The target is (d)CMP kinase from Buchnera aphidicola.

Target sequence: MNIVPVITIDGLSSTGKSSLCKIISKKLNWNVLYSGIFYRILAYIYININKNIFDKKIFSYFMDFEIKSSCNEQSIQVIFQEIEIYKKLLLPEISILASKLSQFYFVRKSLLDIQKSFRKDPGLVADGRDMGTILFPDAYIKFFLYSDIKKRSLHRMIQLQEQGVNVNLKTVINEVKKRDYRDLHRIYSPVIPAKNAILIDVTSMTLKEVVNFSIKKIKNLF

Starting minibinder sequence: MKKVELTKEEIELFEKAIKIAEKQGEYEFADYYEKLIKGESEEAQQDYEPLKEFSKYIIELDQ

Modelled complex:
């Protein structure tokens, strides 16, 4: 029996999962997994290093990347060749390709063990799309965040603007719709709430309100 | 999982994408495509839609 507790936070893109994950992991002093980072790293490898993504040996390149995501860090860091590249991983070209690659069964299958390896004492808070359904079905608490597409698109647009990318809302909505389609319709690991997930509609909630609600649910299950 | 019936347009799309991938040394892609066509792999059949989308992506990138 695995005794390391897990809290999962699933949902579609730009629902605030990573912000909630970061805050909960810090409050609990637990490890953190941002599962989407692996697909973004694979996209980075494809664009900058090696186009042969269907050869299983491409996954050995992940050993050249250091992911720093402990609860004591203010933000996730990804180090490649002594350079921090996390913000590059959020840019549109990487984001689009990562979304396309995440649909492949063999990609998702190849990344299972590395994601599972983040489950270490004293516990794990895992953000993603299939954390509570596929990766950690025995998670202690499972959250599923959802929001309307316009709010999610606005969050994404602000994120891109902070990275210096000039975009308009219509363009961002279109890309969010395409990503949603891929997430909802892939055969392996579609984005659906786990049977016992706590559903949170964050459309009209502030981050503080979402955090307070989530912490209350966590304390009620102690 | 049911065998996917490919249109002539889909076959042409996949053939173009495979030639580009082979120039890049992606021989595992060609094998995966053959298994999809022959119906020899449930895994490849699960990836029919992403293979089609990725084919369009690599063709656009090559231009």

All structures and binding outcomes described here are computed predictions rather than measurements.

The starting binder is our template, meaning the best design so far, and the first design edits it from D to L at position 47. The modelled interface deteriorates. In the binder's third helix, D47 rests against target F104 and Y105 and hydrogen bonds to the Y105 backbone. With leucine, the binder cannot be placed reliably, plausibly because a hydrocarbon side chain cannot make that bond.

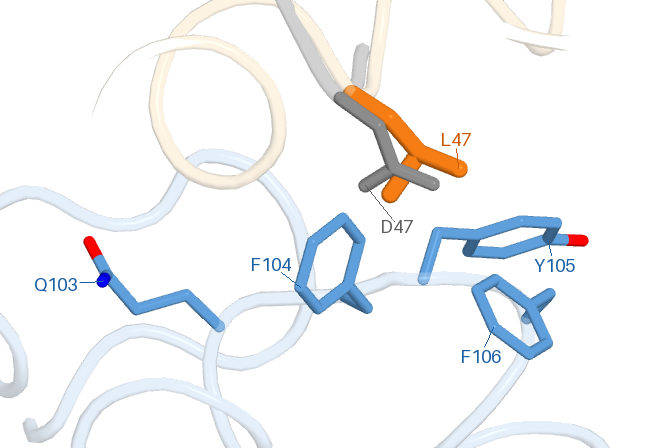
D to L at position 47, overlaid on the template's pose near target F104 and Y105, with the old side chain gray, the new one orange and target residues blue. Throughout, dashed lines are the polar contacts of just the one model drawn; the discussion ignores those that don't recur across predictions.

The next design combines E to Q at position 26 with E to S at position 43. The modelled interface is essentially unchanged, so the template stays. Binder loop residue 26 touches target K51 and N52 either way. In the third helix, E43 reaches target Y105 and F106, while the shorter serine reaches only Y105.

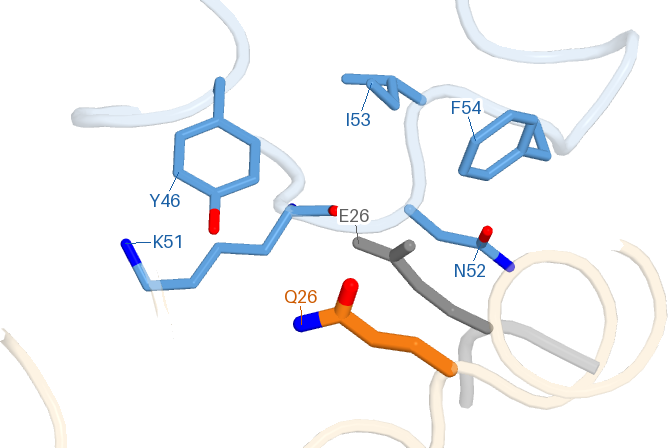
E to Q at position 26, beside target K51 and N52.

With P to Q at position 50, the modelled interface deteriorates sharply. Binder P50 sits in the third helix against target Q103 and F104, and the glutamine variant has no dependable pose. The compact proline ring may fit here in a way that a longer, polar chain cannot.

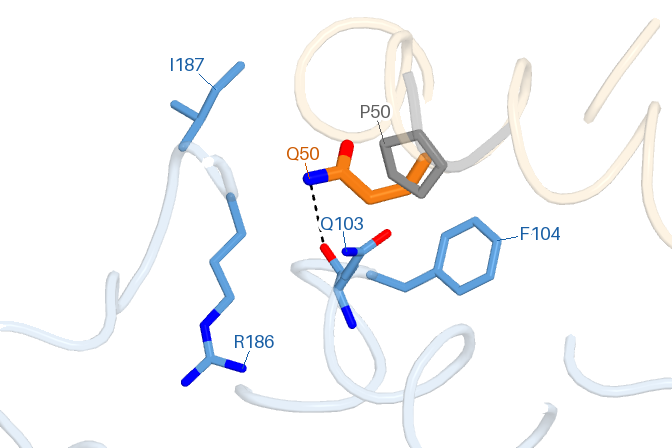
P to Q at position 50, near target Q103 and F104.

Now take F to E at position 54 together with I to L at position 58. The modelled interface deteriorates greatly. Binder F54, in the third helix, lies among target Y46, I53 and F104, whereas binder I58 only grazes Y46. The variant's placement is uncertain. A charge among those largely nonpolar side chains is the likelier cause, though the two edits are not separated.

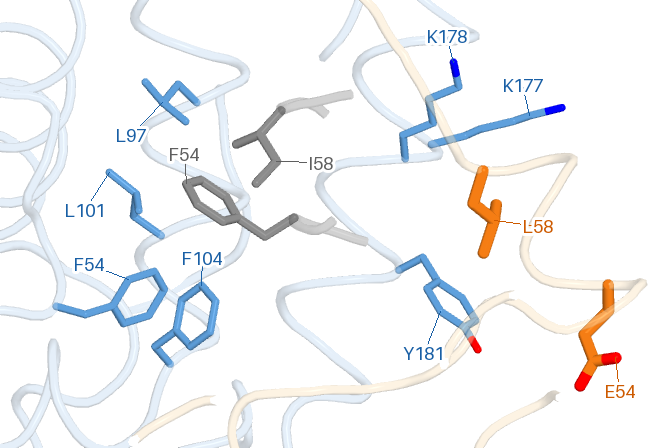
F to E at position 54 and I to L at position 58, overlaid on the template's pose, with target L97, L101 and F104.

What about F to Y at position 54 alone? The modelled interface again deteriorates severely. Tyrosine keeps the ring and adds just a hydroxyl, yet no trustworthy pose results. This suggests that the site formed by target Y46, I53 and F104 lacks either room or a partner for that polar group.

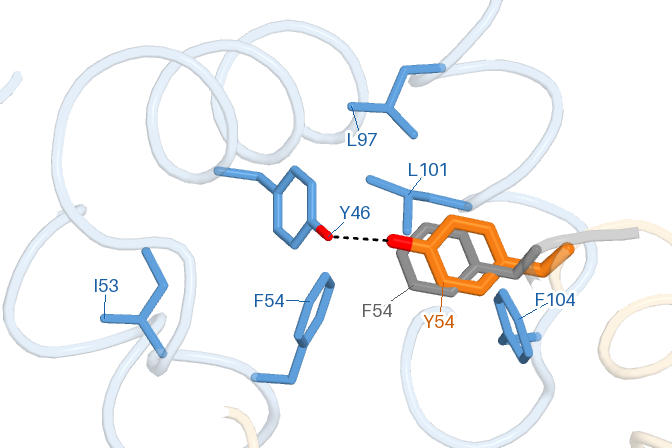
F to Y at position 54, among target Y46, I53 and F104.

Made on its own, E to Q at position 26 improves the modelled interface, and this design becomes the template. The residue still touches target K51 and N52, so its contacts do not explain why a neutral amide beats an acid. The earlier pairing brought no gain, which suggests that serine at binder position 43 cancelled the benefit.

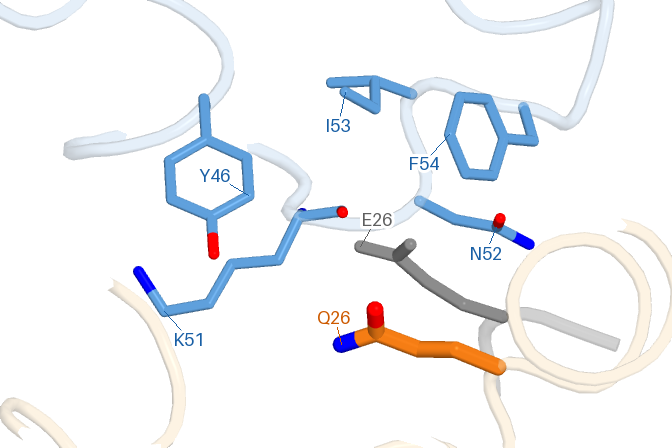
E to Q at position 26, with target Y46, K51 and N52.

The following design makes the edit Y to E at position 32. The modelled interface improves, and the template now carries both Q26 and E32. In the binder's second helix, Y32 contacts target F54 and F106, while glutamate keeps only F54. The ring is apparently dispensable, although the contacts leave the gain unexplained.

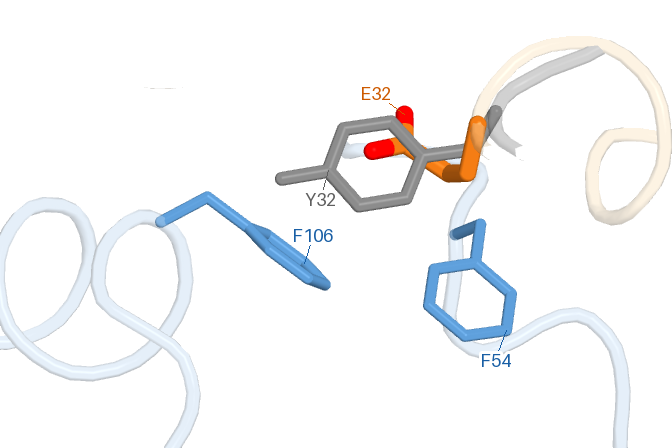
Y to E at position 32, near target F54 and F106.

Editing Q to H at position 26 makes the modelled interface deteriorate. In the current template, Q26 touches target Y46, K51 and N52 and hydrogen bonds to Y46. Histidine keeps K51 and N52 but loses Y46, and binder E28 also parts from target D55. The flexible amide probably reaches Y46 more easily than the ring does.

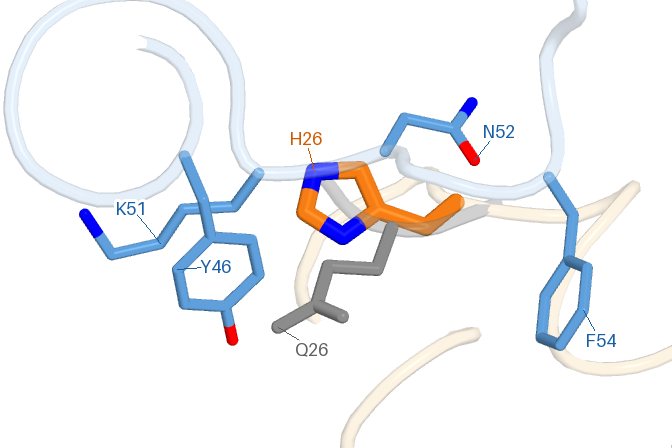
Q to H at position 26, beside target Y46, K51 and N52.

Next comes E to S at position 28, and the modelled interface deteriorates. In the second helix, E28 hydrogen bonds to target N52 and touches target F54 and D55, despite sharing the charge of D55. Serine stays against target F54 and bonds to its backbone instead. New contacts form elsewhere, including binder F29 with target F104, but binder E32 and L51 lose target F54, and binder F54 lets go of target I53. The losses seem to outweigh the gains in this setting.

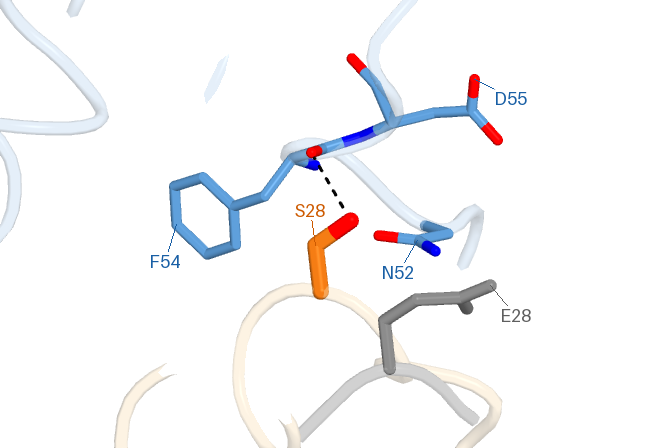
E to S at position 28, near target N52, F54 and D55.

Another design pairs E to L at position 32 with F to R at position 54. The modelled interface deteriorates drastically. In the template, E32 touches target F54, and the binder's own F54 is surrounded by target Y46, I53, F54, L97 and F104. The variant finds no convincing placement. Charged arginine presumably suits that hydrophobic patch poorly, but the leucine's share is unknown.

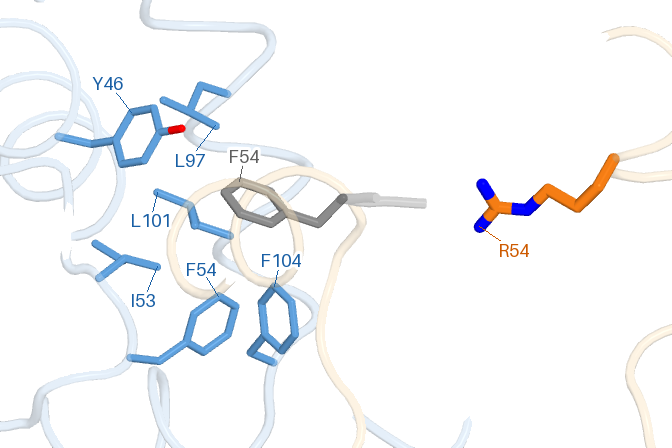
F to R at position 54, overlaid on the template's pose among target Y46, L97 and F104.

Combining E to A at position 43 with F to Y at position 54 brings a large deterioration in the modelled interface. Binder E43 lies against target Y105 and forms a salt bridge with target K109, which alanine cannot do. The pose becomes unreliable, but the tyrosine edit did that alone in an earlier template, so we learn little about position 43.

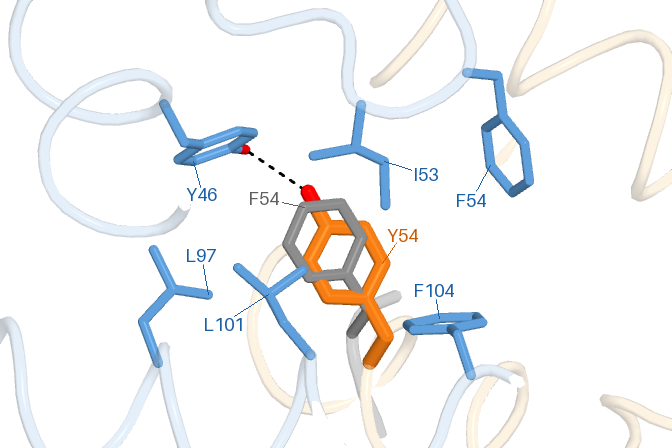
F to Y at position 54, with target Y46, I53, L97 and F104.

Consider E to V at position 28 with Q to I at position 45. Here the modelled interface deteriorates. Valine still touches target F54 and D55 but gives up the hydrogen bond to target N52. Binder residue 45 has no consistent target contact in either form, so the lost bond is a reasonable, unproven explanation.

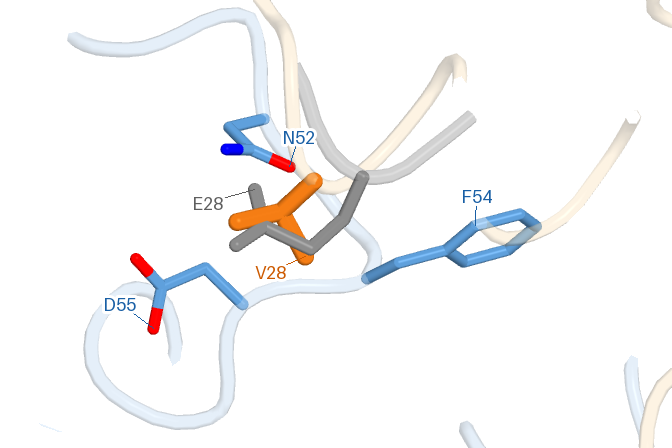
E to V at position 28, beside target N52, F54 and D55.

The edits D to I at position 47 and E to D at position 53 come together, and the modelled interface deteriorates steeply. Isoleucine cannot reproduce the bond from D47 to the backbone of target Y105. Binder E53 makes a salt bridge with target K100 and a hydrogen bond with target Q103, which a shorter acid may struggle to reach. Either edit could account for the variant's uncertain pose.

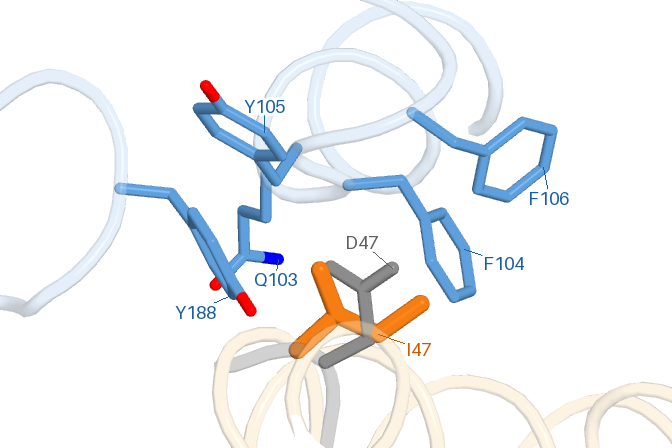
D to I at position 47, overlaid on the template's pose near target F104, Y105 and F106.

After Q to K at position 46, the modelled interface deteriorates. In the third helix, Q46 only brushes target Y105 and I187, whereas lysine lies against target Y105 and Y188. Fuller contact evidently does not guarantee a better design, and the cause of the decline is unclear.

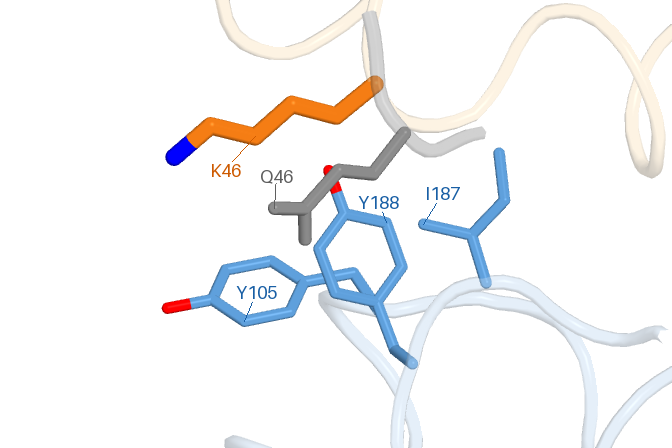
Q to K at position 46, near target Y105, I187 and Y188.

A further design joins Q to N at position 26 and D to S at position 47. The modelled interface deteriorates. Asparagine bonds to the backbone of target K51 and I53 in place of Y46, which binder Q24 picks up. Serine loses target F104 and Y105 and merely skims target Y188, while binder E28 loses target N52 and D55. Both shortened side chains may contribute.

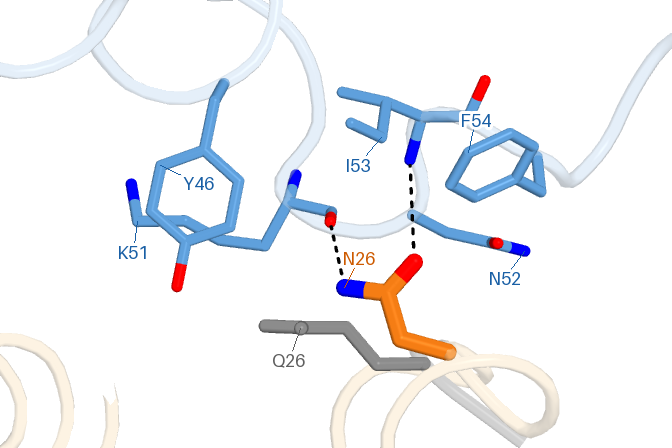
Q to N at position 26, with the template overlaid on the new pose, near target Y46, K51 and I53.

Now pair E to S at position 28 with Q to K at position 46. The modelled interface improves greatly, and both edits are kept. Binder S28 touches target N52 and F54, makes a backbone hydrogen bond with N52, and bonds to the backbone of target I53 and F54. The like-charge pairing with target D55 is gone, and binder K46 lies against target Y105 and Y188. Binder G25 gains a backbone bond to N52, and binder F29 gains target Y46 and I53 as binder F54 releases I53. Each edit alone made this same template worse, so the benefit belongs to the pair. Perhaps together they let the binder settle where the small serine can approach the target loop closely.

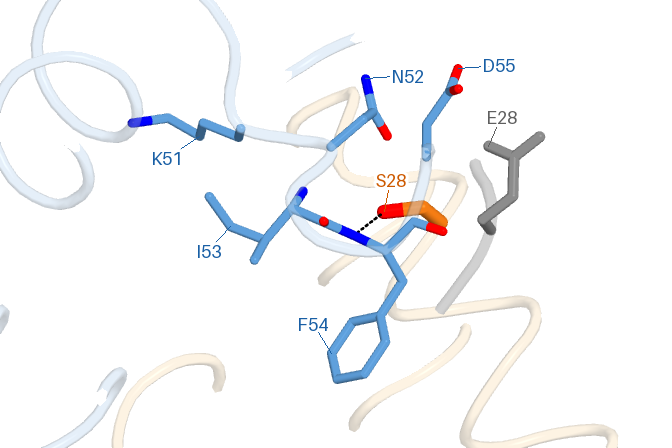
E to S at position 28, with target N52, I53, F54 and D55.

This design is the best overall, with a modelled interface far better than at the start. It carries E to Q at position 26, E to S at position 28, Y to E at position 32 and Q to K at position 46.

Final sequence: MKKVELTKEEIELFEKAIKIAEKQGQYSFADEYEKLIKGESEEAQKDYEPLKEFSKYIIELDQ

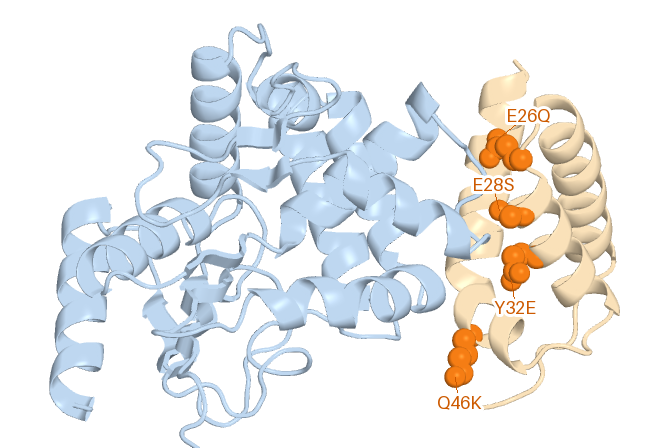
The whole final complex, with the target pale blue, the binder pale orange and the side chains that differ from the start as orange spheres.

For this target, the predictions favor a hydrophobic center flanked by hydrogen bonds. At the center, binder position 54 calls for phenylalanine against target Y46, L97, L101 and F104, and position 50 favors proline over glutamine. Binder F29, L51 and Y57 extend this packing, though they were never varied. On one flank, the predictions favor aspartate at binder position 47, bonded to the backbone of target Y105 and F106. On the other, they favor glutamine at binder position 26, bonded to target Y46, with nearby backbone bonds to target N52. Serine at binder position 28 and lysine at 46 are favored together but not singly, and glutamate is preferred to tyrosine at 32. The predictions argue against a charge or hydroxyl at binder position 54, a hydrophobic side chain at 47 and histidine at 26.